# Reviewing an antibody Fv against the bacterial ribosomal silencing factor RsfS

Target, RsfS: MEGAILARRIVDLLADRQAEDILLLDIGKVTLFADYFVIASAETTRQMRALCDALDSELAKDGITPYGREGEPDSGWILLDLGDVIVHIFAPDERNFYDLEGLYRAATPVVRIQ

Starting Fv: VH: DVQLQESGPSLVKPSQTLSLTCSVTGDLIILNVWSWIRKFPGNRLEYMGYVYWYGSAYYNPSLKSRISITRDTSKNQYYLDLNSVTTEDTATYYCANLDQGYWGQGTLVTVSA VL: DIVLTQSPATLSVTPGNSVSLSCRASQSIDDDLHWYQQKSHESPRLLIKFASTRMSGIPSRFSGSGSGTDFTLSINSVETEDFGMYFCQQTKGNTLTFGGGTKLEIK

Computed backbone of the complex, before any changes:
Amino acid sequence: MEGAILARRIVDLLADRQAEDILLLDIGKVTLFADYFVIASAETTRQMRALCDALDSELAKDGITPYGREGEPDSGWILLDLGDVIVHIFAPDERNFYDLEGLYRAATPVVRIQ
Amino acid sequence: DVQLQESGPSLVKPSQTLSLTCSVTGDLIILNVWSWIRKFPGNRLEYMGYVYWYGSAYYNPSLKSRISITRDTSKNQYYLDLNSVTTEDTATYYCANLDQGYWGQGTLVTVSA
Amino acid sequence: DIVLTQSPATLSVTPGNSVSLSCRASQSIDDDLHWYQQKSHESPRLLIKFASTRMSGIPSRFSGSGSGTDFTLSINSVETEDFGMYFCQQTKGNTLTFGGGTKLEIK
């Protein structure tokens, strides 16, 4: 599946599962190693786990196995490495603290869903 | 600023494992990707592989049976292991953050009996 | 693997003159081509990324152009500090590869 199509599908899944403040960034001109970030917020550990479970289920249907995964729902930051697409799910405080959007301000926003 | 420094043996015997460490200091970006590159005599560069800070790694297929790239984020260190070396593995080895253009100074490793 | 062919292998130039270095890819790599300088006993230095984006701190006399398979690094009014090796590198393929290099030397 092409990275742009995969990234938009993940945005739609996260929106359907009521993740907050979803941002799709085109980072292909900022890093050599990936094309997109998908960044979203989850208010609770339970919601974060539900989002991760939903992502795993949908990716399995397409035969996509993540290259890597980091963090636990109670850590406030989950990373899912899909190769061309890297998914970040944050608790709100951790999102503000780490400020990936500011670190990657040279990237092109593609989609924003509040 | 970010600074990278390679360390390890300068001489390794054939059939042994070449083990190098990249030590990183300075302001690190959370989503760092750390690469190993080598330069052979005659100025040919070969990309060996990389590791993300969270442990996902990629290896050049020409090396994949012999190479391992790992990390210890608590020490800000990244490691290269290259097994079963031959004299053709003699090269200057660099660690690098290619996205930001930071390279170590390079370390010459000679493989000789 | 995507092969990058740099030409010429050696380029002799008098300081003050301008030069162009060529890098050709064995298949289209869009603009996923990057240029490095390496002087004797130094580490490679990234000059240009994505064919034409000059890195911060790189003098404006360096410029890159091209897309697809044909790429050029231009150095306008070469200075004595510019002599050394120049490598192109691609990131389109699954394995990153480098060109064989062009040596820029004083005429």

The site spans a target loop (G28 to A34), strand residues including W77, L79 and D81, and a helical patch from F97 to Y104. The loop initially meets both antibody chains, while the heavy chain covers the strands and helical patch. Numbering is sequential along each chain, with no antibody scheme applied.

All structures here are predictions, and every verdict on binding is computed from their interfaces rather than measured. Each candidate is built on, and compared with, the best design so far, called the incumbent.

## 1. Light-chain position 53

Introduce T to Q at light-chain position 53 and what you get is no real shift in predicted binding. This CDR-L2 threonine has no steady contact, and the longer glutamine only grazes target K29. Elsewhere, heavy-chain L31 loses target F37 and H88. The starting design remains the incumbent.

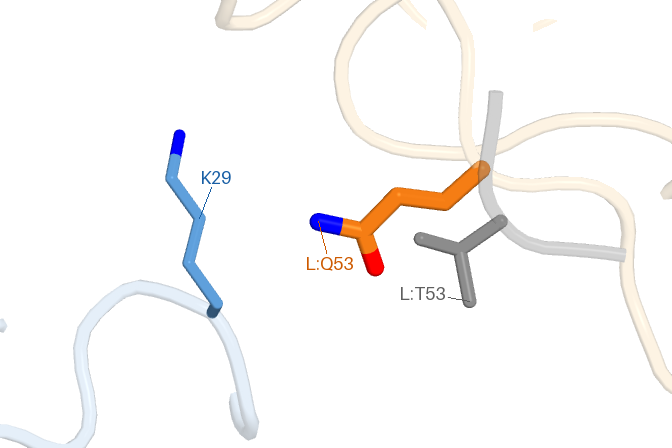
Light-chain T to Q at position 53 beside target K29, with the old side chain gray, the new one orange and the target blue. In every panel, a dashed line is a polar contact in that particular model; only those that persist from model to model count as bonds in the text.

## 2. Heavy-chain position 31

With L to F at heavy-chain position 31 in place, the model appears to match the incumbent. This CDR-H1 residue keeps target H88, L100 and Y104 and trades F37 for W77, while heavy-chain W53 loses target L79. The largely hydrophobic patch seems to accept either side chain, and leucine stays.

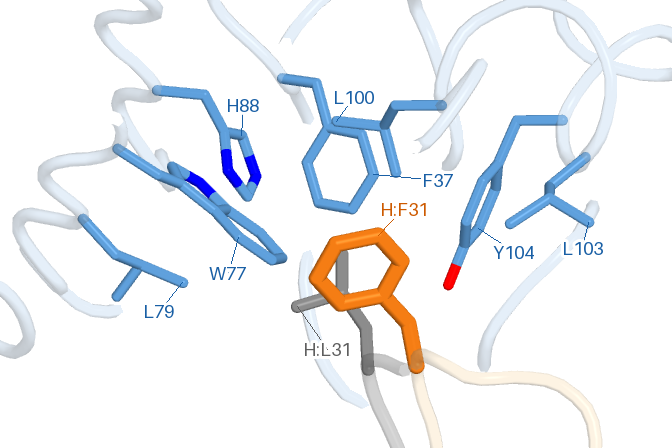
Heavy-chain L to F at position 31, with target F37, W77, H88, L100 and Y104.

## 3. Heavy-chain positions 54 and 99, light-chain position 91

Once heavy-chain Y to L at position 54, heavy-chain D to S at 99 and light-chain T to V at 91 are combined, binding is expected to decrease. No reliable pose emerges. In the incumbent, heavy-chain Y54 hydrogen-bonds to target D81, and heavy-chain D99 to target T31 and the L32 backbone. Leucine cannot make the first bond and serine may be too short for the others, but the blame cannot be assigned.

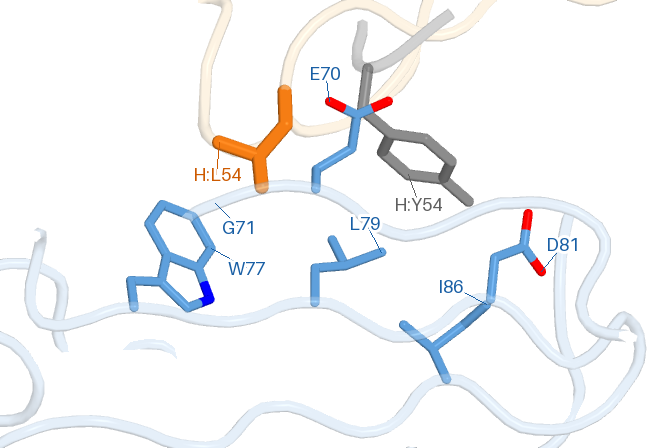
Heavy-chain Y to L at position 54, with target E70, L79 and D81.

## 4. Light-chain position 91

Here T to S at light-chain position 91 is examined, and predicted binding is enhanced by it. Both residues sit against target L32 from CDR-L3. Shedding a methyl group may ease a tight fit, although the contacts show no gain: heavy-chain L31 loses target F37, and heavy-chain W53 loses target L79. This candidate becomes the incumbent.

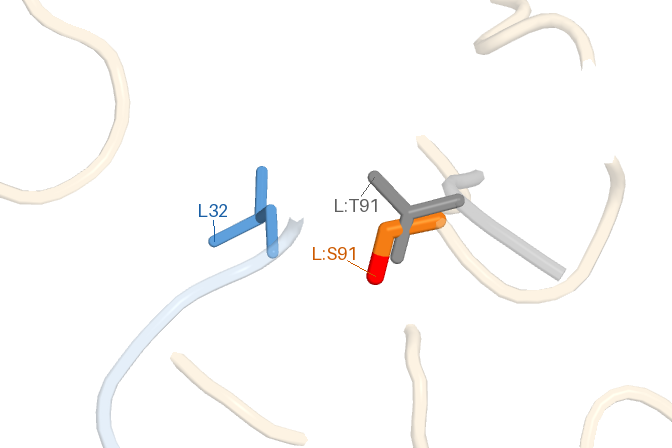
Light-chain T to S at position 91, with target L32.

## 5. Heavy-chain position 98, light-chain positions 31 and 50

In silico, heavy-chain L to Y at position 98, with light-chain D to Y at 31 and F to Y at 50, should lower affinity sharply. The complex cannot be placed with confidence. All three original residues meet the target loop, and light-chain D31 forms a salt bridge with target K29. Tyrosines remove that charge pairing and may crowd the loop.

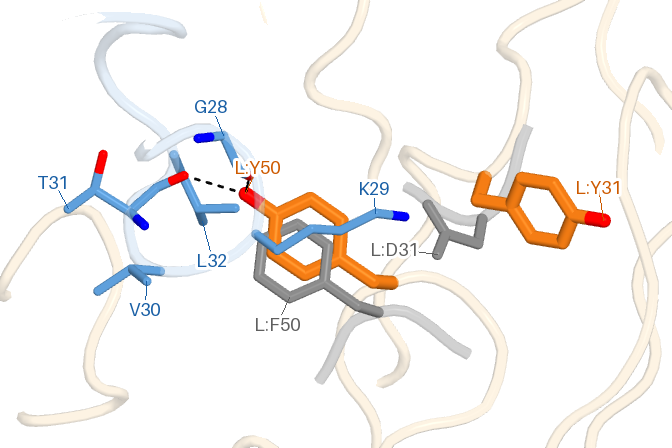
Light-chain F to Y at position 50 and D to Y at 31, with target G28 to L32.

## 6. Heavy-chain positions 58 and 99, light-chain position 91

Introduce heavy-chain Y to S at position 58, heavy-chain D to V at 99 and light-chain S to M at 91, and predicted binding declines steeply. The pose is uncertain. Heavy-chain Y58 has no steady contact to lose, so suspicion falls on valine, which cannot reproduce the aspartate's hydrogen bonds, and on methionine's bulk beside target L32.

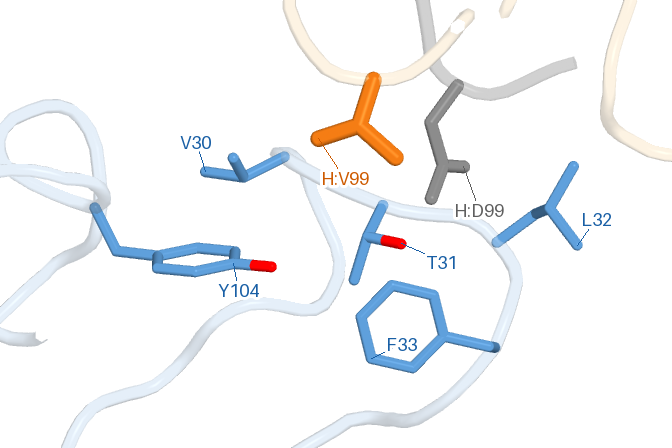
Heavy-chain D to V at position 99, with target V30 to F33 and Y104.

## 7. Heavy-chain positions 54 and 99, light-chain position 50

With heavy-chain Y to H at position 54, heavy-chain D to F at 99 and light-chain F to Y at 50, the model falls far short of the incumbent. Again there is no dependable pose. Three poor candidates now share the loss of heavy-chain D99, suggesting that its bonds to the target loop matter, though none isolates it.

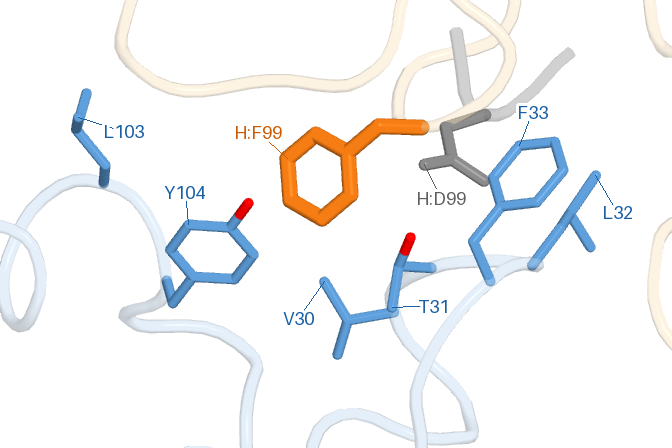
Heavy-chain D to F at position 99, with target V30 to F33, L103 and Y104.

## 8. Heavy-chain positions 31, 50 and 56

Once heavy-chain L to F at position 31, Y to L at 50 and S to Y at 56 are considered together, binding is expected to decrease. The phenylalanine adds target Y98, L103 and a backbone hydrogen bond to Y104. The leucine retains target F33, and the tyrosine rests on target Y67, which serine only brushed. These contacts do not explain the decline. The replacement at 31 was neutral alone, pointing tentatively to the two in CDR-H2.

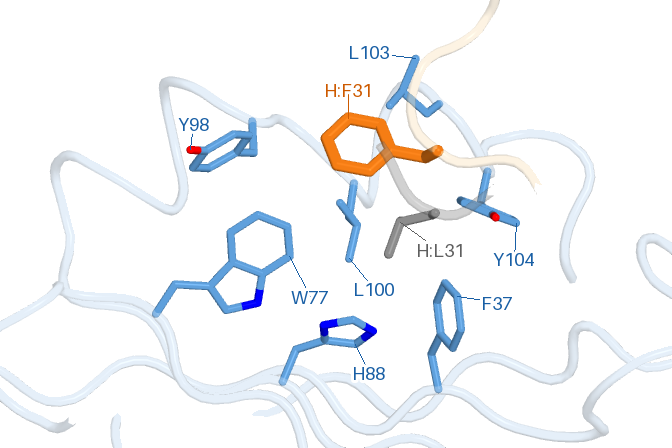
Heavy-chain L to F at position 31, with target W77, Y98, L100, L103 and Y104.

## 9. Light-chain position 91

Here S to L at light-chain position 91 is examined, and predicted binding is diminished by it. Leucine reaches target F33 as well as L32, yet the extra contact does not pay. Serine outperforms both threonine and leucine, which suggests that space here is limited. Serine stays.

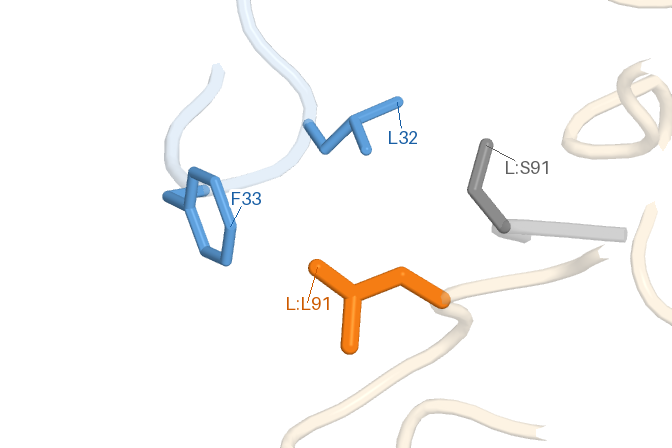
Light-chain S to L at position 91, with target L32 and F33.

## 10. Heavy-chain position 54

In silico, Y to S at heavy-chain position 54 should raise affinity substantially. Serine keeps this CDR-H2 position's hydrogen bond to target D81, giving up E70 and L79 for G68. Some packing is lost elsewhere, but heavy-chain L28 gains target Y98, and heavy-chain L31 gains target L103 and a backbone hydrogen bond to Y104. A compact hydroxyl side chain plausibly lets the Fv settle differently while still satisfying the carboxylate. This is the new incumbent.

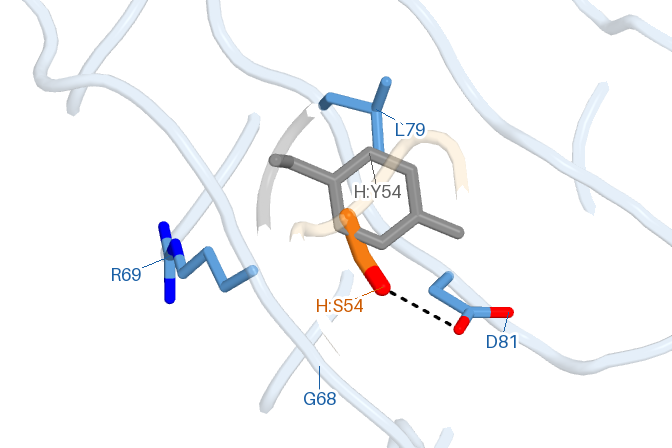
Heavy-chain Y to S at position 54, with the old binder laid onto the new pose near target G68, R69, L79 and D81.

## 11. Light-chain position 53

Introduce T to Q at light-chain position 53 on this background and predicted binding stays about level. Glutamine again only skims target K29, so the position appears peripheral. Threonine stays.

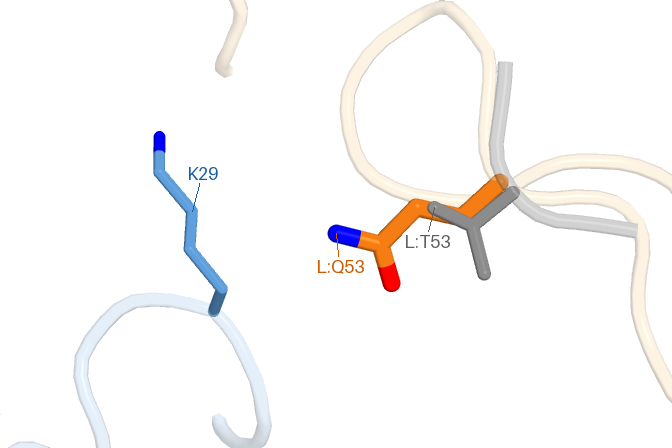
Light-chain T to Q at position 53, with target K29.

## 12. Heavy-chain positions 54 and 98, light-chain position 50

With heavy-chain S to G at position 54, heavy-chain L to D at 98 and light-chain F to M at 50, the model badly underperforms the incumbent. Glycine forfeits the bond to target D81, aspartate puts a charge against target F33, and methionine loses the ring's packing on target K29 and L32. Heavy-chain Y52 also loses its hydrogen bonds to the target backbone at F33 and G83. Any of these could contribute.

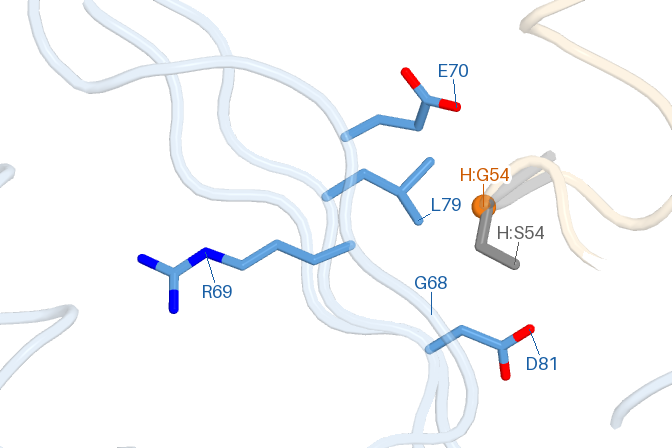
Heavy-chain S to G at position 54, with target G68, R69, E70, L79 and D81.

## 13. Heavy-chain positions 33 and 50, light-chain position 89

Once heavy-chain V to L at position 33, heavy-chain Y to F at 50 and light-chain Q to Y at 89 are combined, binding is expected to drop sharply. No trustworthy pose is found. The original heavy-chain pair lies against target F33, and light-chain Q89 is just within reach of target L32. Enlarging two of these residues may leave too little room for the loop.

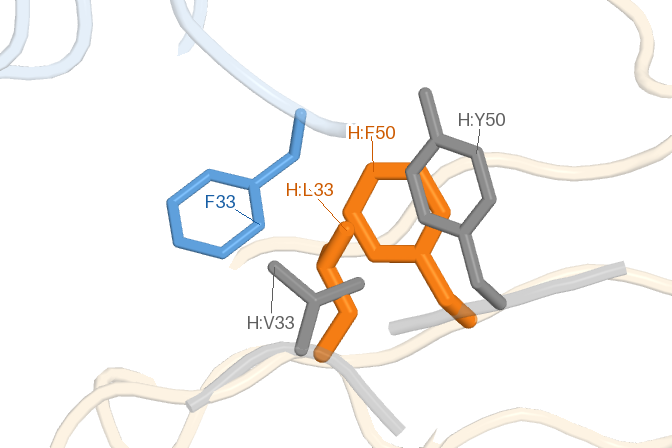
Heavy-chain V to L at position 33 and Y to F at 50, with target F33.

## 14. Heavy-chain positions 54 and 56, light-chain position 49

Here heavy-chain S to D at position 54, heavy-chain S to T at 56 and light-chain K to R at 49 are examined, and predicted binding is greatly diminished. Threonine remains marginal, and arginine preserves the framework lysine's bond to the target V30 backbone. Aspartate exchanges a hydrogen bond for a like charge beside target D81, making repulsion the likeliest cause. Heavy-chain W53 also loses its bond to target Y104.

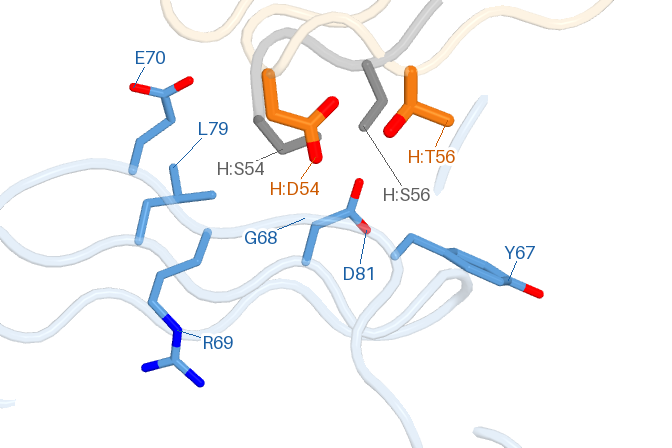
Heavy-chain S to D at position 54 and S to T at 56, with target Y67, G68, E70 and D81.

## 15. Heavy-chain position 31

In silico, L to P at heavy-chain position 31 should lower affinity markedly. Proline packs on target L100 and Y104 instead of W77 and L103, and the backbone hydrogen bond to Y104 disappears. Heavy-chain L28 loses target Y98 and heavy-chain Y52 loses target F33, despite some new packing nearby. Proline has no amide hydrogen and restricts the backbone, so it probably distorts CDR-H1.

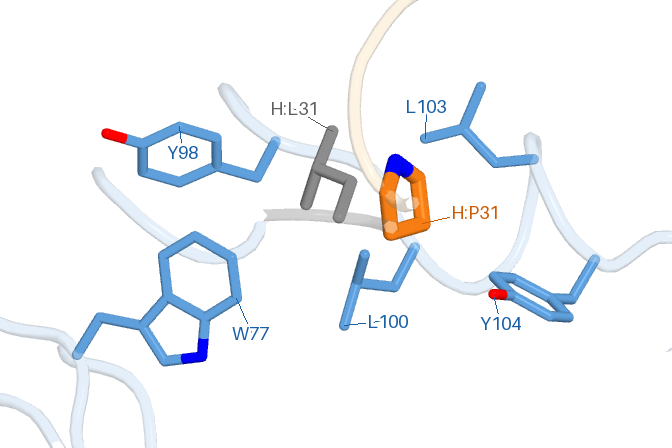
Heavy-chain L to P at position 31, with target W77, Y98, L100, L103 and Y104.

## 16. Heavy-chain position 31

Introduce L to F at heavy-chain position 31 on this background and what you get is little change in predicted binding. Phenylalanine keeps target W77 and the backbone bond to Y104, exchanging L103 for F90, Y98 and L100. Heavy-chain S54 loses target D81, which may offset the broader packing. Leucine stays.

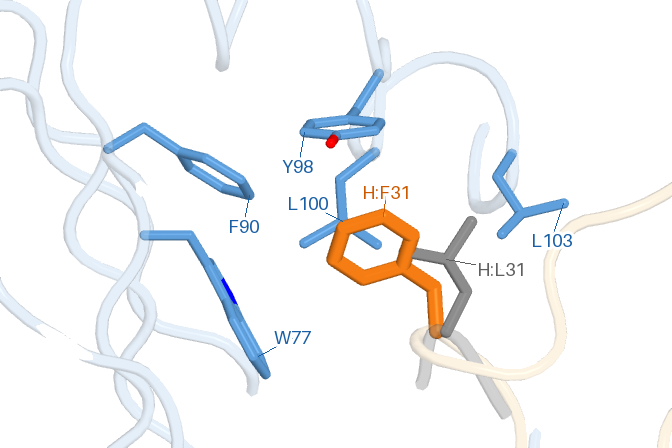
Heavy-chain L to F at position 31, with target W77, F90, Y98, L100 and L103.

## 17. Heavy-chain positions 28 and 100, light-chain position 95

With heavy-chain L to Y at position 28, heavy-chain Q to W at 100 and light-chain T to N at 95, the model appears to outbind the incumbent. The CDR-H1 tyrosine keeps target Y98 and adds F97. In CDR-H3, where glutamine only grazed target L103, tryptophan packs on target V30 and Y104. Light-chain K49 and F50 gain target L32 and V30 respectively, while position 95 has no steady contact either way. The two aromatics probably help by covering hydrophobic surface, though neither is tested alone. All three replacements are kept.

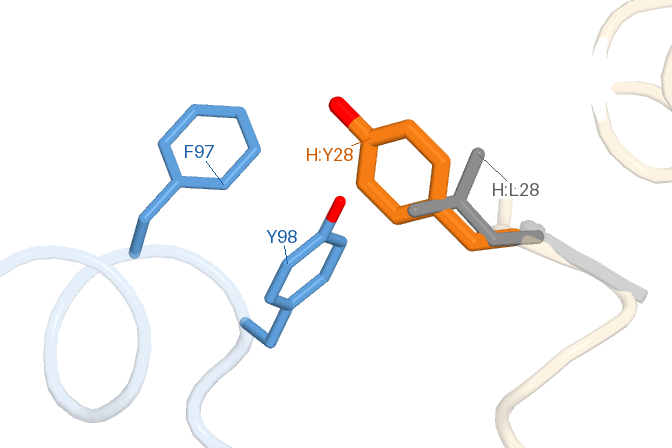
Heavy-chain L to Y at position 28, with target F97 and Y98.

## What the predictions favor

Candidate 17 is the best design, with a confidently modelled interface and predicted binding far above the start. It carries heavy-chain Y28, S54 and W100 and light-chain S91 and N95.

Final Fv: VH: DVQLQESGPSLVKPSQTLSLTCSVTGDYIILNVWSWIRKFPGNRLEYMGYVYWSGSAYYNPSLKSRISITRDTSKNQYYLDLNSVTTEDTATYYCANLDWGYWGQGTLVTVSA VL: DIVLTQSPATLSVTPGNSVSLSCRASQSIDDDLHWYQQKSHESPRLLIKFASTRMSGIPSRFSGSGSGTDFTLSINSVETEDFGMYFCQQSKGNNLTFGGGTKLEIK

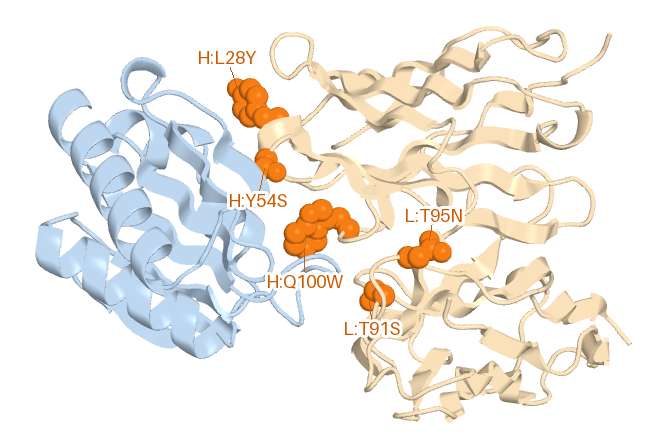
The final complex, with the target pale blue, the binder pale orange and side chains that differ from the start as orange spheres.

The predictions favor a close fit around target L32 and F33. Heavy-chain V33, Y50 and L98 supply nonpolar packing, with a small serine at light-chain 91. Heavy-chain Y52 and D99 hydrogen-bond to this loop, and light-chain D31 pairs with target K29. Most of these roles are inferred from contacts and combined replacements.

Near target D81, they favor a small, uncharged hydrogen-bond donor at heavy-chain 54, with heavy-chain Y52 and W53 packing alongside. The target's helical patch suits large hydrophobic side chains: leucine or phenylalanine at heavy-chain 31 and, as a pair, aromatics at heavy-chain 28 and 100.

They disfavor proline at heavy-chain 31 and bulk at light-chain 91. Less directly, they argue against a negative charge beside target D81, losing heavy-chain D99, or crowding target L32 and F33.